The target is the FtsK domain of EccC5, an ESX-5 secretion system protein from Mycobacterium tuberculosis.

Target sequence: QPPWTVDTSGPGANVLILGAGGSGKTTALQTLICSAALTHTPQQVQFYCLAYSSTALTTVSRIPHVGEVAGPTDPYGVRRTVAELLALVRERKRSFLECGIASMEMFRRRKFGGEAGPVPDDGFGDVYLVIDNYRALAEENEVLIEQVNVIINQGPSFGVHVVVTADRESELRPPVRSGFGSRIELRLAAVEDAK

Starting minibinder sequence: MSFAEKVKKLIIKLAKKRGVKIDKKALEAYVKYVEENPIPPTQLDTFLTAFGLDPDKNPDALVYKNGKRVGGLVLFSKKMLLVALDLIIEYYSN

Predicted starting complex, target first:
């Protein structure tokens, strides 16, 4: 079993985190990022976060695995983050072909696992675009969310993954929702027992 | 002092400071794993057990893949999050 696999989602999956307001969605993001950082080097996994729901997510910027945490007060940083990850997807479509890399599994073996052969030198391992939450970003920037939707659909094969929080599945249109192979459903009893 | 022993001492120090209980047997297993597997510094299950967490018994969230339940997730408390962040920072700040 590869030592760089993230346990909760498996390699190559986008992750949708569902739960009511106050149920711990931001805490789930912090938990996942720290869990990945406890099992992988900063070269193996990187995180870029768009924090639209809570400033608490900024605490993860302290670790080397997190490249940037941007939010609505930094619209240039938000646009730059999405543009750079979309560009990485597009570049890896070309470079994987040039290097003869058929999958992210082969990429990881060549870059981190000691297997011989060419590998792109783009400075990244598996990269996670973390969005807390999808609806807030979508409502604020319709052009940008469409770029995110491209990453959702095209990125996983090239090691660029999207992790989003939402209150309900219906906040994502069906074509967007179908791009998420993994789902995490928060339990109300663990966070807010008394209503 | 080895890196694994530094990590052990840091975990004990941070847990005491923040009032988080540690299972001593699980911590010793974690230290042994770190010494045998220097990158990354953790076997996640052993690390979680040292703090009394078991995602199989009392999960805070249910994990699904392709519509099938495949597991659970235990959320870090605020204190545990701070311990984890401090550990990760210390591990890579050498």
């Amino acid at each position: 079993q590869p030592p760089w696999t993230v346990d909760t989602s498996g390699p190559g999956a986008n992750v949708l985190i569902l739960g009511a307001g106050g149920s711990g969605k931001t805490t789930a993001l912090q938990t996942l990022i720290c869990s990945a950082a406890l099992t992988h080097t900063p070269q193996q996994v990187q995180f870029y976060c768009l924090a639209y729901s809570s400033t608490a997510l900024t605490t993860v910027s302290r670790i080397p695995h997190v490249g940037e945490v941007a939010g609505p007060t930094d619209p240039y940083g938000v646009r730059r983050t999405v543009a750079e990850l979309l560009a990485l997807v597009r570049e890896r479509k070309r470079s994987f072909l040039e290097c003869g890399i058929a999958s992210m599994e082969m990429f990881r073996r060549r870059k981190f696992g000691g297997e011989a052969g060419p590998v792109p030198d783009d400075g990244f391992g598996d990269v996670y675009l973390v969005i807390d939450n999808y609806r807030a970003l979508a409502e604020e920037n319709e052009v940008l969310i469409e770029q995110v939707n491209v990453i959702i659909n095209q990125g996983p094969s090239f090691g660029v993954h999207v992790v989003v929080t939402a209150d309900r599945e219906s906040e994502l249109r069906p074509p967007v929702r179908s791009g998420f192979g993994s789902r995490i459903e928060l339990r109300l009893a663990a966070v807010e027992d008394a209503k | 002092m080895s890196f694994a022993e530094k990590v052990k001492k840091l975990i004990i120090k941070l847990a005491k400071k923040r009032g988080v209980k540690i299972d001593k047997k699980a911590l010793e297993a974690y230290v042994k794993y770190v010494e045998e597997n220097p990158i990354p510094p953790t076997q996640l299950d052993t690390f979680l057990t040292a703090f009394g967490l078991d995602p199989d018994k009392n999960p805070d969230a249910l994990v699904y893949k392709n519509g099938k339940r495949v597991g659970g997730l235990v959320l870090f408390s605020k204190k545990m999050l701070l311990v984890a962040l401090d550990l990760i920072i210390e591990y890579y700040s050498n």

All structures and outcomes here are computed predictions, unverified by measurement.

## Round 1: Ile39Pro

Does the binder mutation Ile39Pro weaken or strengthen the grip on the target? Neither: the predicted grip is essentially unchanged, and the starting design remains the incumbent. Ile39, in a loop, only grazes the target's Thr41, and proline finds no lasting partner. There is probably little here to lose.

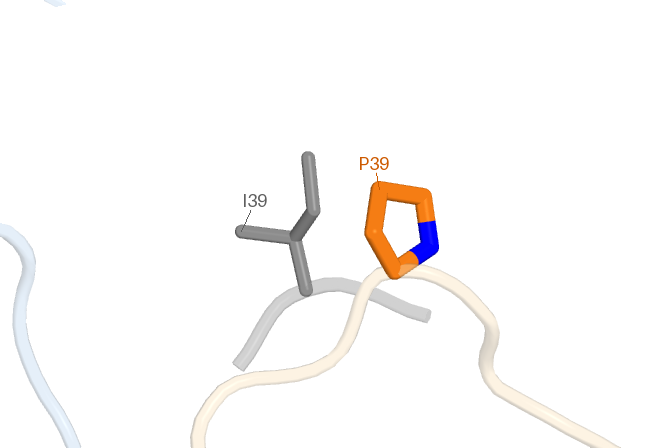
Ile39Pro, with the old binder overlaid on the new pose, shows the old side chain in gray and the new in orange, while target residues, blue elsewhere, are too distant to draw. The close-ups each come from a single predicted structure, whose polar contacts are dashed; a bond that most other predictions lack is treated as absent in the text.

## Round 2: Ala61Asp and Leu85Met

Are Ala61Asp and Leu85Met together enhancing, neutral or detrimental for predicted affinity? Strongly detrimental, so both are dropped.

In the binder's first strand, Asp61 still rests against the target's Leu186 and adds a hydrogen bond to its Arg187 backbone. In the fourth helix, Met85 keeps the target's Cys34 and Thr59 and also reaches its Val60 and Ile63. Yet the binder shifts, and its Asp60 loses a backbone bond to the target's Arg187. A charge beside leucine may be costly, but either mutation could be responsible.

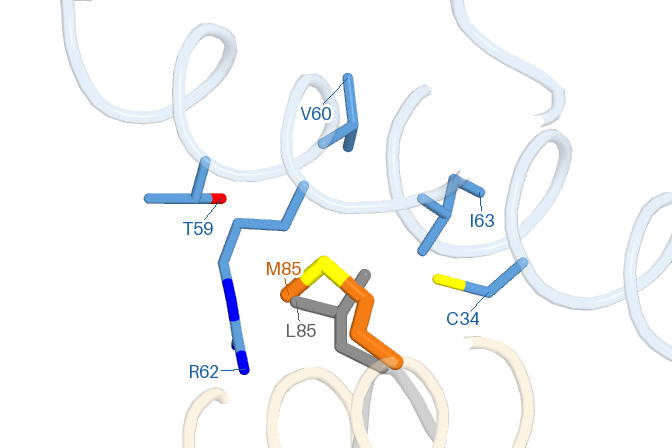
Leu85Met is shown with target residues Cys34, Thr59, Val60, Arg62 and Ile63.

## Round 3: Leu85Asp

Could Leu85Asp cost the binder some of its grip? Yes, the predicted grip loosens greatly, and the incumbent stays. The binder's Leu85 lies against the target's Cys34 and Thr59; with aspartate there, the binder cannot be placed reliably. The likely reason is that this largely nonpolar patch cannot repay a carboxylate for the water it must shed.

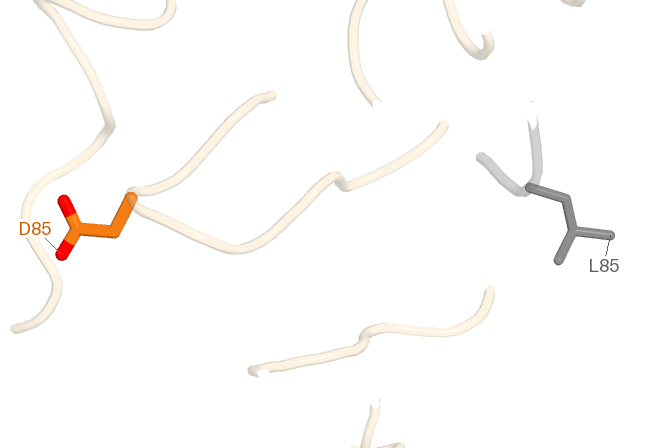
Leu85Asp is shown with the old binder overlaid on the new pose and no target residue within drawing distance.

## Round 4: Leu48Lys, Val70Lys and Leu81Ile

After Leu48Lys, Val70Lys and Leu81Ile, does binding go down? No, it is predicted to stay level, and none is kept.

Neither Leu48, in the binder's third helix, nor Val70, in its second strand, has a regular target partner. Lys48 merely brushes the target's Ser35 and Lys70 stays clear, which may be why the charges are tolerated. In the fourth helix, Ile81 keeps leucine's contact with the target's Gln30 and adds its Cys34, which the binder's Ile88 gives up.

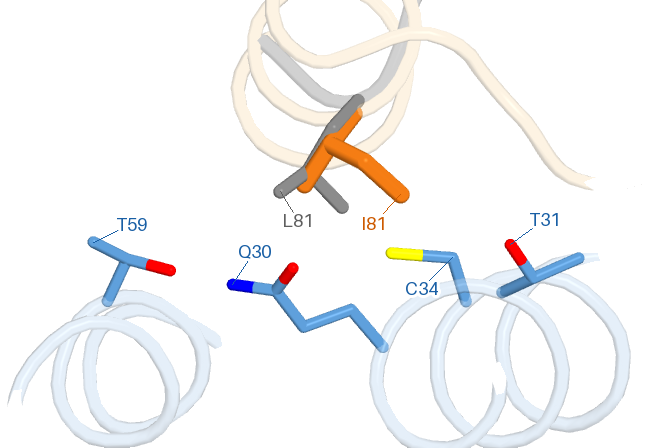
Leu81Ile appears beside target residues Gln30, Thr31, Cys34 and Thr59.

## Round 5: Leu75Phe and Ile89Trp

Do Leu75Phe and Ile89Trp weaken the hold or strengthen it? Neither: the modelled hold is about the same, so the incumbent stands.

The binder's loop residue Leu75 touches the target's Thr27, Ala28 and Leu186, and the larger phenylalanine also reaches its Gly24 and Ala194. In the fourth helix, Trp89 retains the target's Arg62 but loses its Ile63. Gains and losses may cancel.

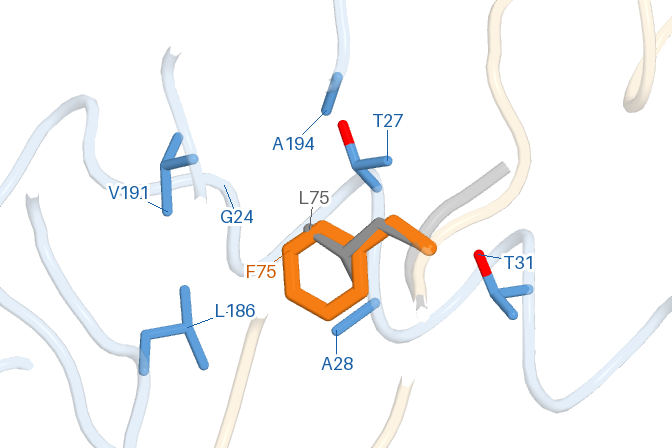
Leu75Phe is drawn among target residues including Gly24, Thr27, Ala28, Leu186 and Ala194.

## Round 6: Gln43Arg, Phe76Leu and Ile88Leu

How would you classify Gln43Arg, Phe76Leu and Ile88Leu: enhancing, neutral or detrimental? Neutral for predicted affinity, and they go no further.

In the binder's third helix, Arg43 reaches the target's Thr5 and Thr39, where glutamine had no stable contact. Leu76 preserves the binder loop's backbone bond to the target's Thr31 and its packing there and at Cys34, suggesting that the ring is dispensable. Leu88, in the fourth helix, keeps the target's Ala37, Leu38 and Ile63 but loses Cys34.

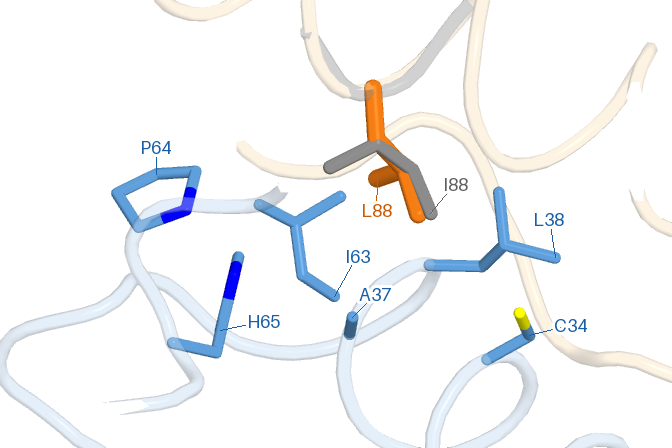
Ile88Leu is shown with target residues including Cys34, Ala37, Leu38 and Ile63.

## Round 7: Tyr64Trp, Leu85Lys and Tyr92Ser

Might Tyr64Trp, Leu85Lys and Tyr92Ser cost some grip? Yes, the predicted loss is large, and all are discarded.

In the incumbent, Tyr64 of the first strand pairs its backbone with the target's Arg183. Tyr92, in the fourth helix, bonds to the target's His40 backbone and nestles against its Pro42, Pro64 and His65. The mutant has no dependable placement. Serine is too small to replace that ring, and lysine again puts charge at binder position 85, but the blame cannot be apportioned.

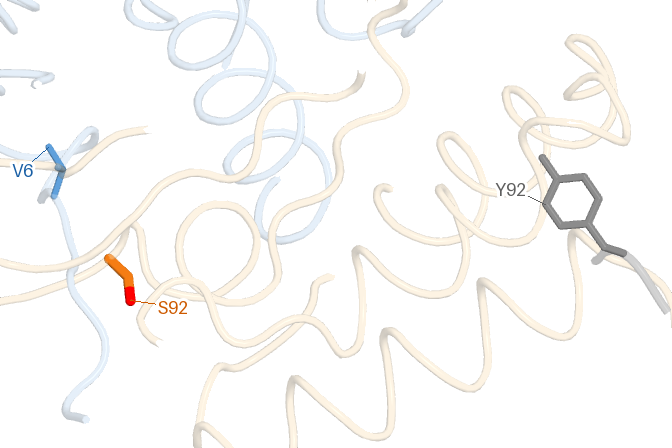
Tyr92Ser appears with the target's Val6, the old binder overlaid on the new pose.

## Round 8: Pro40Thr, Asn66His and Ile89Gln

With Pro40Thr, Asn66His and Ile89Gln, does binding fall? No, computed binding stays level, and the incumbent remains.

The binder's loop position 40 only skims the target, before and after. His66, also in a loop, keeps the backbone bond to the target's Gly181 and adds packing there and at Pro11. Gln89 trades packing against the target's Arg62 and Ile63 for a hydrogen bond to Arg62, so this position appears to accept a polar side chain.

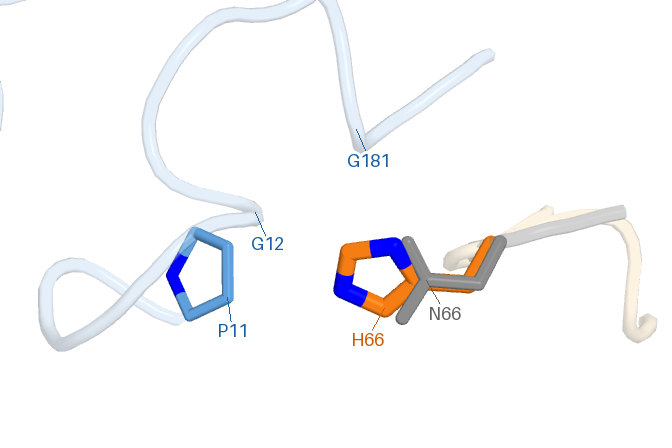
Asn66His is shown beside target residues Pro11, Gly12 and Gly181.

## Round 9: Pro40Glu and Ala61Met

Would you expect Pro40Glu and Ala61Met to weaken or strengthen the grip? They strengthen the predicted grip greatly, and this design becomes the incumbent.

Where the binder's Ala61 touched only the target's Leu186, methionine also reaches its nonpolar Ala28 and Ile184. Glu40 has no lasting contact, but the nearby binder residues Gln43 and Leu44 gain backbone bonds to the target's Leu38. Removing proline may free the loop to settle, or methionine may fill a gap; this round cannot separate the two.

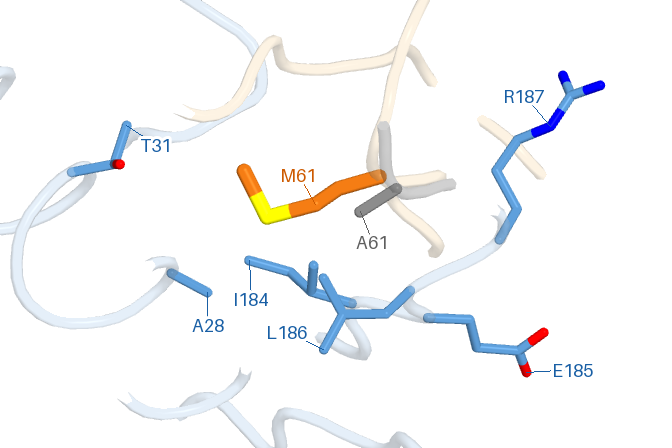
Ala61Met is drawn with target residues including Ala28, Ile184 and Leu186.

## Round 10: Gln43Met

Is Gln43Met enhancing, neutral or detrimental? Slightly enhancing for predicted affinity, and it joins the incumbent. Like glutamine, the binder's Met43 leans on the target's Leu38 and shares a backbone bond with it. The unchanged contacts do not explain the gain, though a nonpolar side chain may suit leucine better.

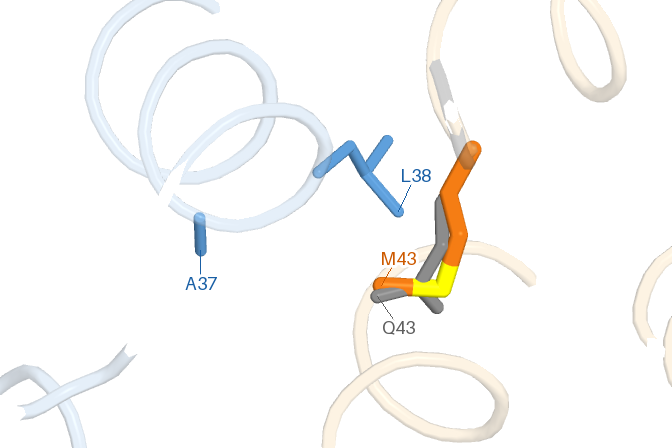
Gln43Met appears beside target residues Ala37 and Leu38.

## Round 11: Val63Glu, Asn66Lys and Arg69Phe

Could Val63Glu, Asn66Lys and Arg69Phe loosen the hold? Yes, the modelled hold loosens, and none is retained.

In the binder's first strand, Glu63 gives up valine's contact with the target's Ile184 and meets its Pro3, while Lys66 loses the backbone bond to the target's Gly181. In the second strand, where Arg69 had no regular partner, Phe69 bonds to the target's Val6 backbone and contacts its Val6, Leu32, Ser35 and Ala36. The binder shifts, and the new contacts apparently fail to repay the disturbed strand pairing.

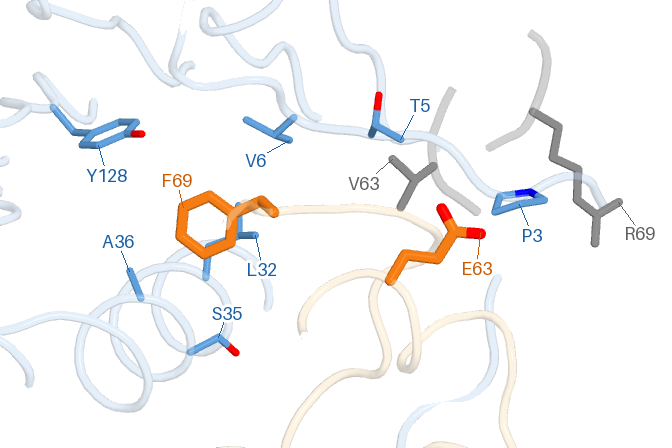
Arg69Phe and Val63Glu appear with target residues including Pro3, Val6, Leu32, Ser35 and Ala36, the old binder overlaid on the new pose.

## Round 12: Leu62Glu

After Leu62Glu, does binding go down? Yes, predicted binding falls sharply, and leucine stays.

Either residue, in the binder's first strand, pairs with the target's Glu185 backbone and lies against its Arg187, so the local contacts leave the drop unexplained. Repulsion from the target's Glu185 is one possibility. Farther away, the binder's Met43 loses its backbone bond to the target's Leu38.

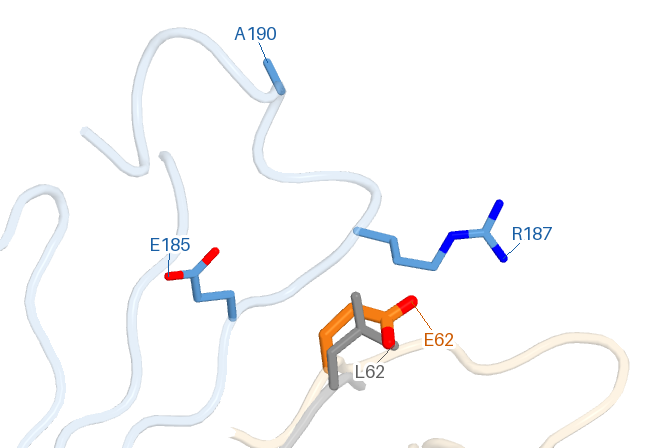
Leu62Glu is shown with target residues Glu185, Arg187 and Ala190.

## Round 13: Leu48Lys, Met61Ala and Lys65Phe

Do Leu48Lys, Met61Ala and Lys65Phe weaken or strengthen the grip? They strengthen the predicted grip slightly, and all pass into the incumbent.

In the binder's first strand, Phe65 exchanges lysine's salt bridge with the target's Asp7 for packing across its Asp7, Gly10, Gly181 and Ser182. Glycines expose backbone on which a flat ring can rest, so this plausibly helps, although it is not tested alone. Binder position 48 remains without a steady partner, and Ala61 surrenders the target's Ala28 and Ile184, so methionine seems dispensable in this combination.

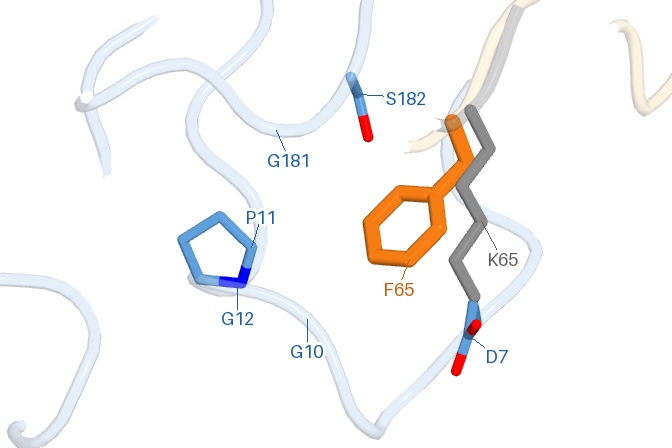
Lys65Phe is drawn with target residues including Asp7, Gly10, Gly181 and Ser182.

## Round 14: Asp86Tyr and Ile88Trp

Would you call Asp86Tyr with Ile88Trp enhancing, neutral or detrimental? Severely detrimental to predicted affinity, so the incumbent stands.

In the binder's fourth helix, Asp86 forms a salt bridge with the target's Arg62, and Ile88 fits among the target's Cys34, Ala37, Leu38 and Ile63. The mutant yields no trustworthy arrangement. Tyrosine removes the charge and tryptophan may overfill the site; either could account for the loss.

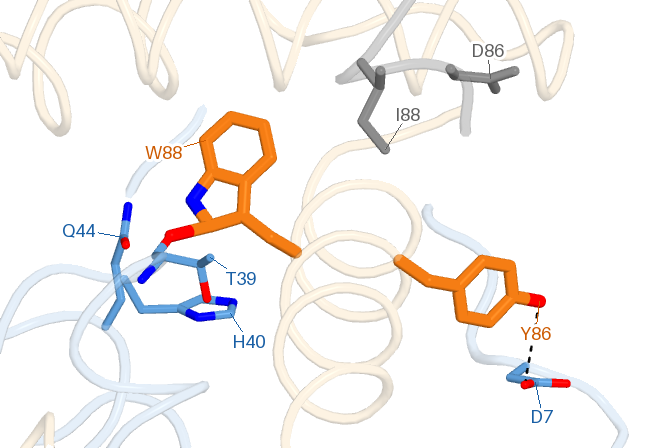
Ile88Trp and Asp86Tyr appear with target residues Asp7, Thr39, His40 and Gln44, the old binder overlaid on the new pose.

## Round 15: Leu62Phe and Leu73Asn

Could Leu62Phe and Leu73Asn cost the binder some grip? Yes, the predicted grip loosens, and neither is kept.

The binder's Phe62 pairs with the target's Arg187 backbone in place of Glu185, and binder residues Pro59 and Asp60 lose their bonds to that arginine, suggesting a slipped strand. In the second strand, Asn73 loses leucine's nonpolar contact with the target's Leu32 and only grazes its Thr31. Both mutations may contribute.

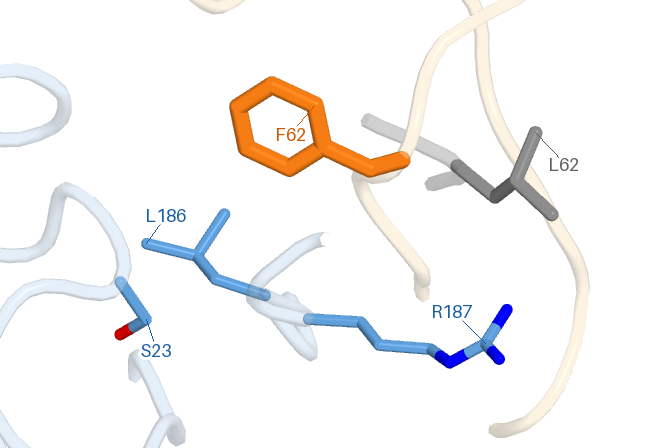
Leu62Phe appears with target residues Ser23, Leu186 and Arg187, the old binder overlaid on the new pose.

## What does this target want?

The best design comes from round 13. It carries Pro40Glu, Gln43Met, Leu48Lys and Lys65Phe, and is predicted to bind far better than the start, with a confidently modelled interface.

Final sequence: MSFAEKVKKLIIKLAKKRGVKIDKKALEAYVKYVEENPIEPTMLDTFKTAFGLDPDKNPDALVYFNGKRVGGLVLFSKKMLLVALDLIIEYYSN

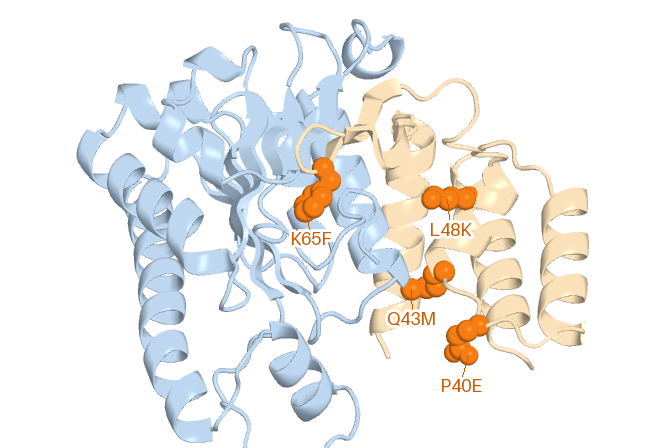
The final complex shows the target in pale blue, the binder in pale orange and the side chains that differ from the start as orange spheres.

The predictions favor a binder whose residues 59 to 66 form backbone bonds along the target's Gly181 to Arg187. That binder stretch does best with alanine or methionine at 61, leucine at 62, valine at 63 and probably phenylalanine at 65. They also favor enclosing the target's Leu38 with the binder's nonpolar Met43, Leu44, Phe47, Leu87 and Ile88, with backbone bonds from 43 and 44, perhaps helped by replacing Pro40.

Elsewhere on the binder, the favored pattern is nonpolar side chains at 73, 75 and 76, leucine-sized ones at 85 and 88, aspartate at 86 facing the target's Arg62, and tyrosine at 92. Positions 39, 48, 70 and 89 appear tolerant.

The clearest things to avoid, according to the predictions, are acidic side chains at binder positions 62 and 85. Combined mutations also caution against extra bulk at 62 or 88, charge at 61 or 63, a polar residue at 73 and a small one at 92.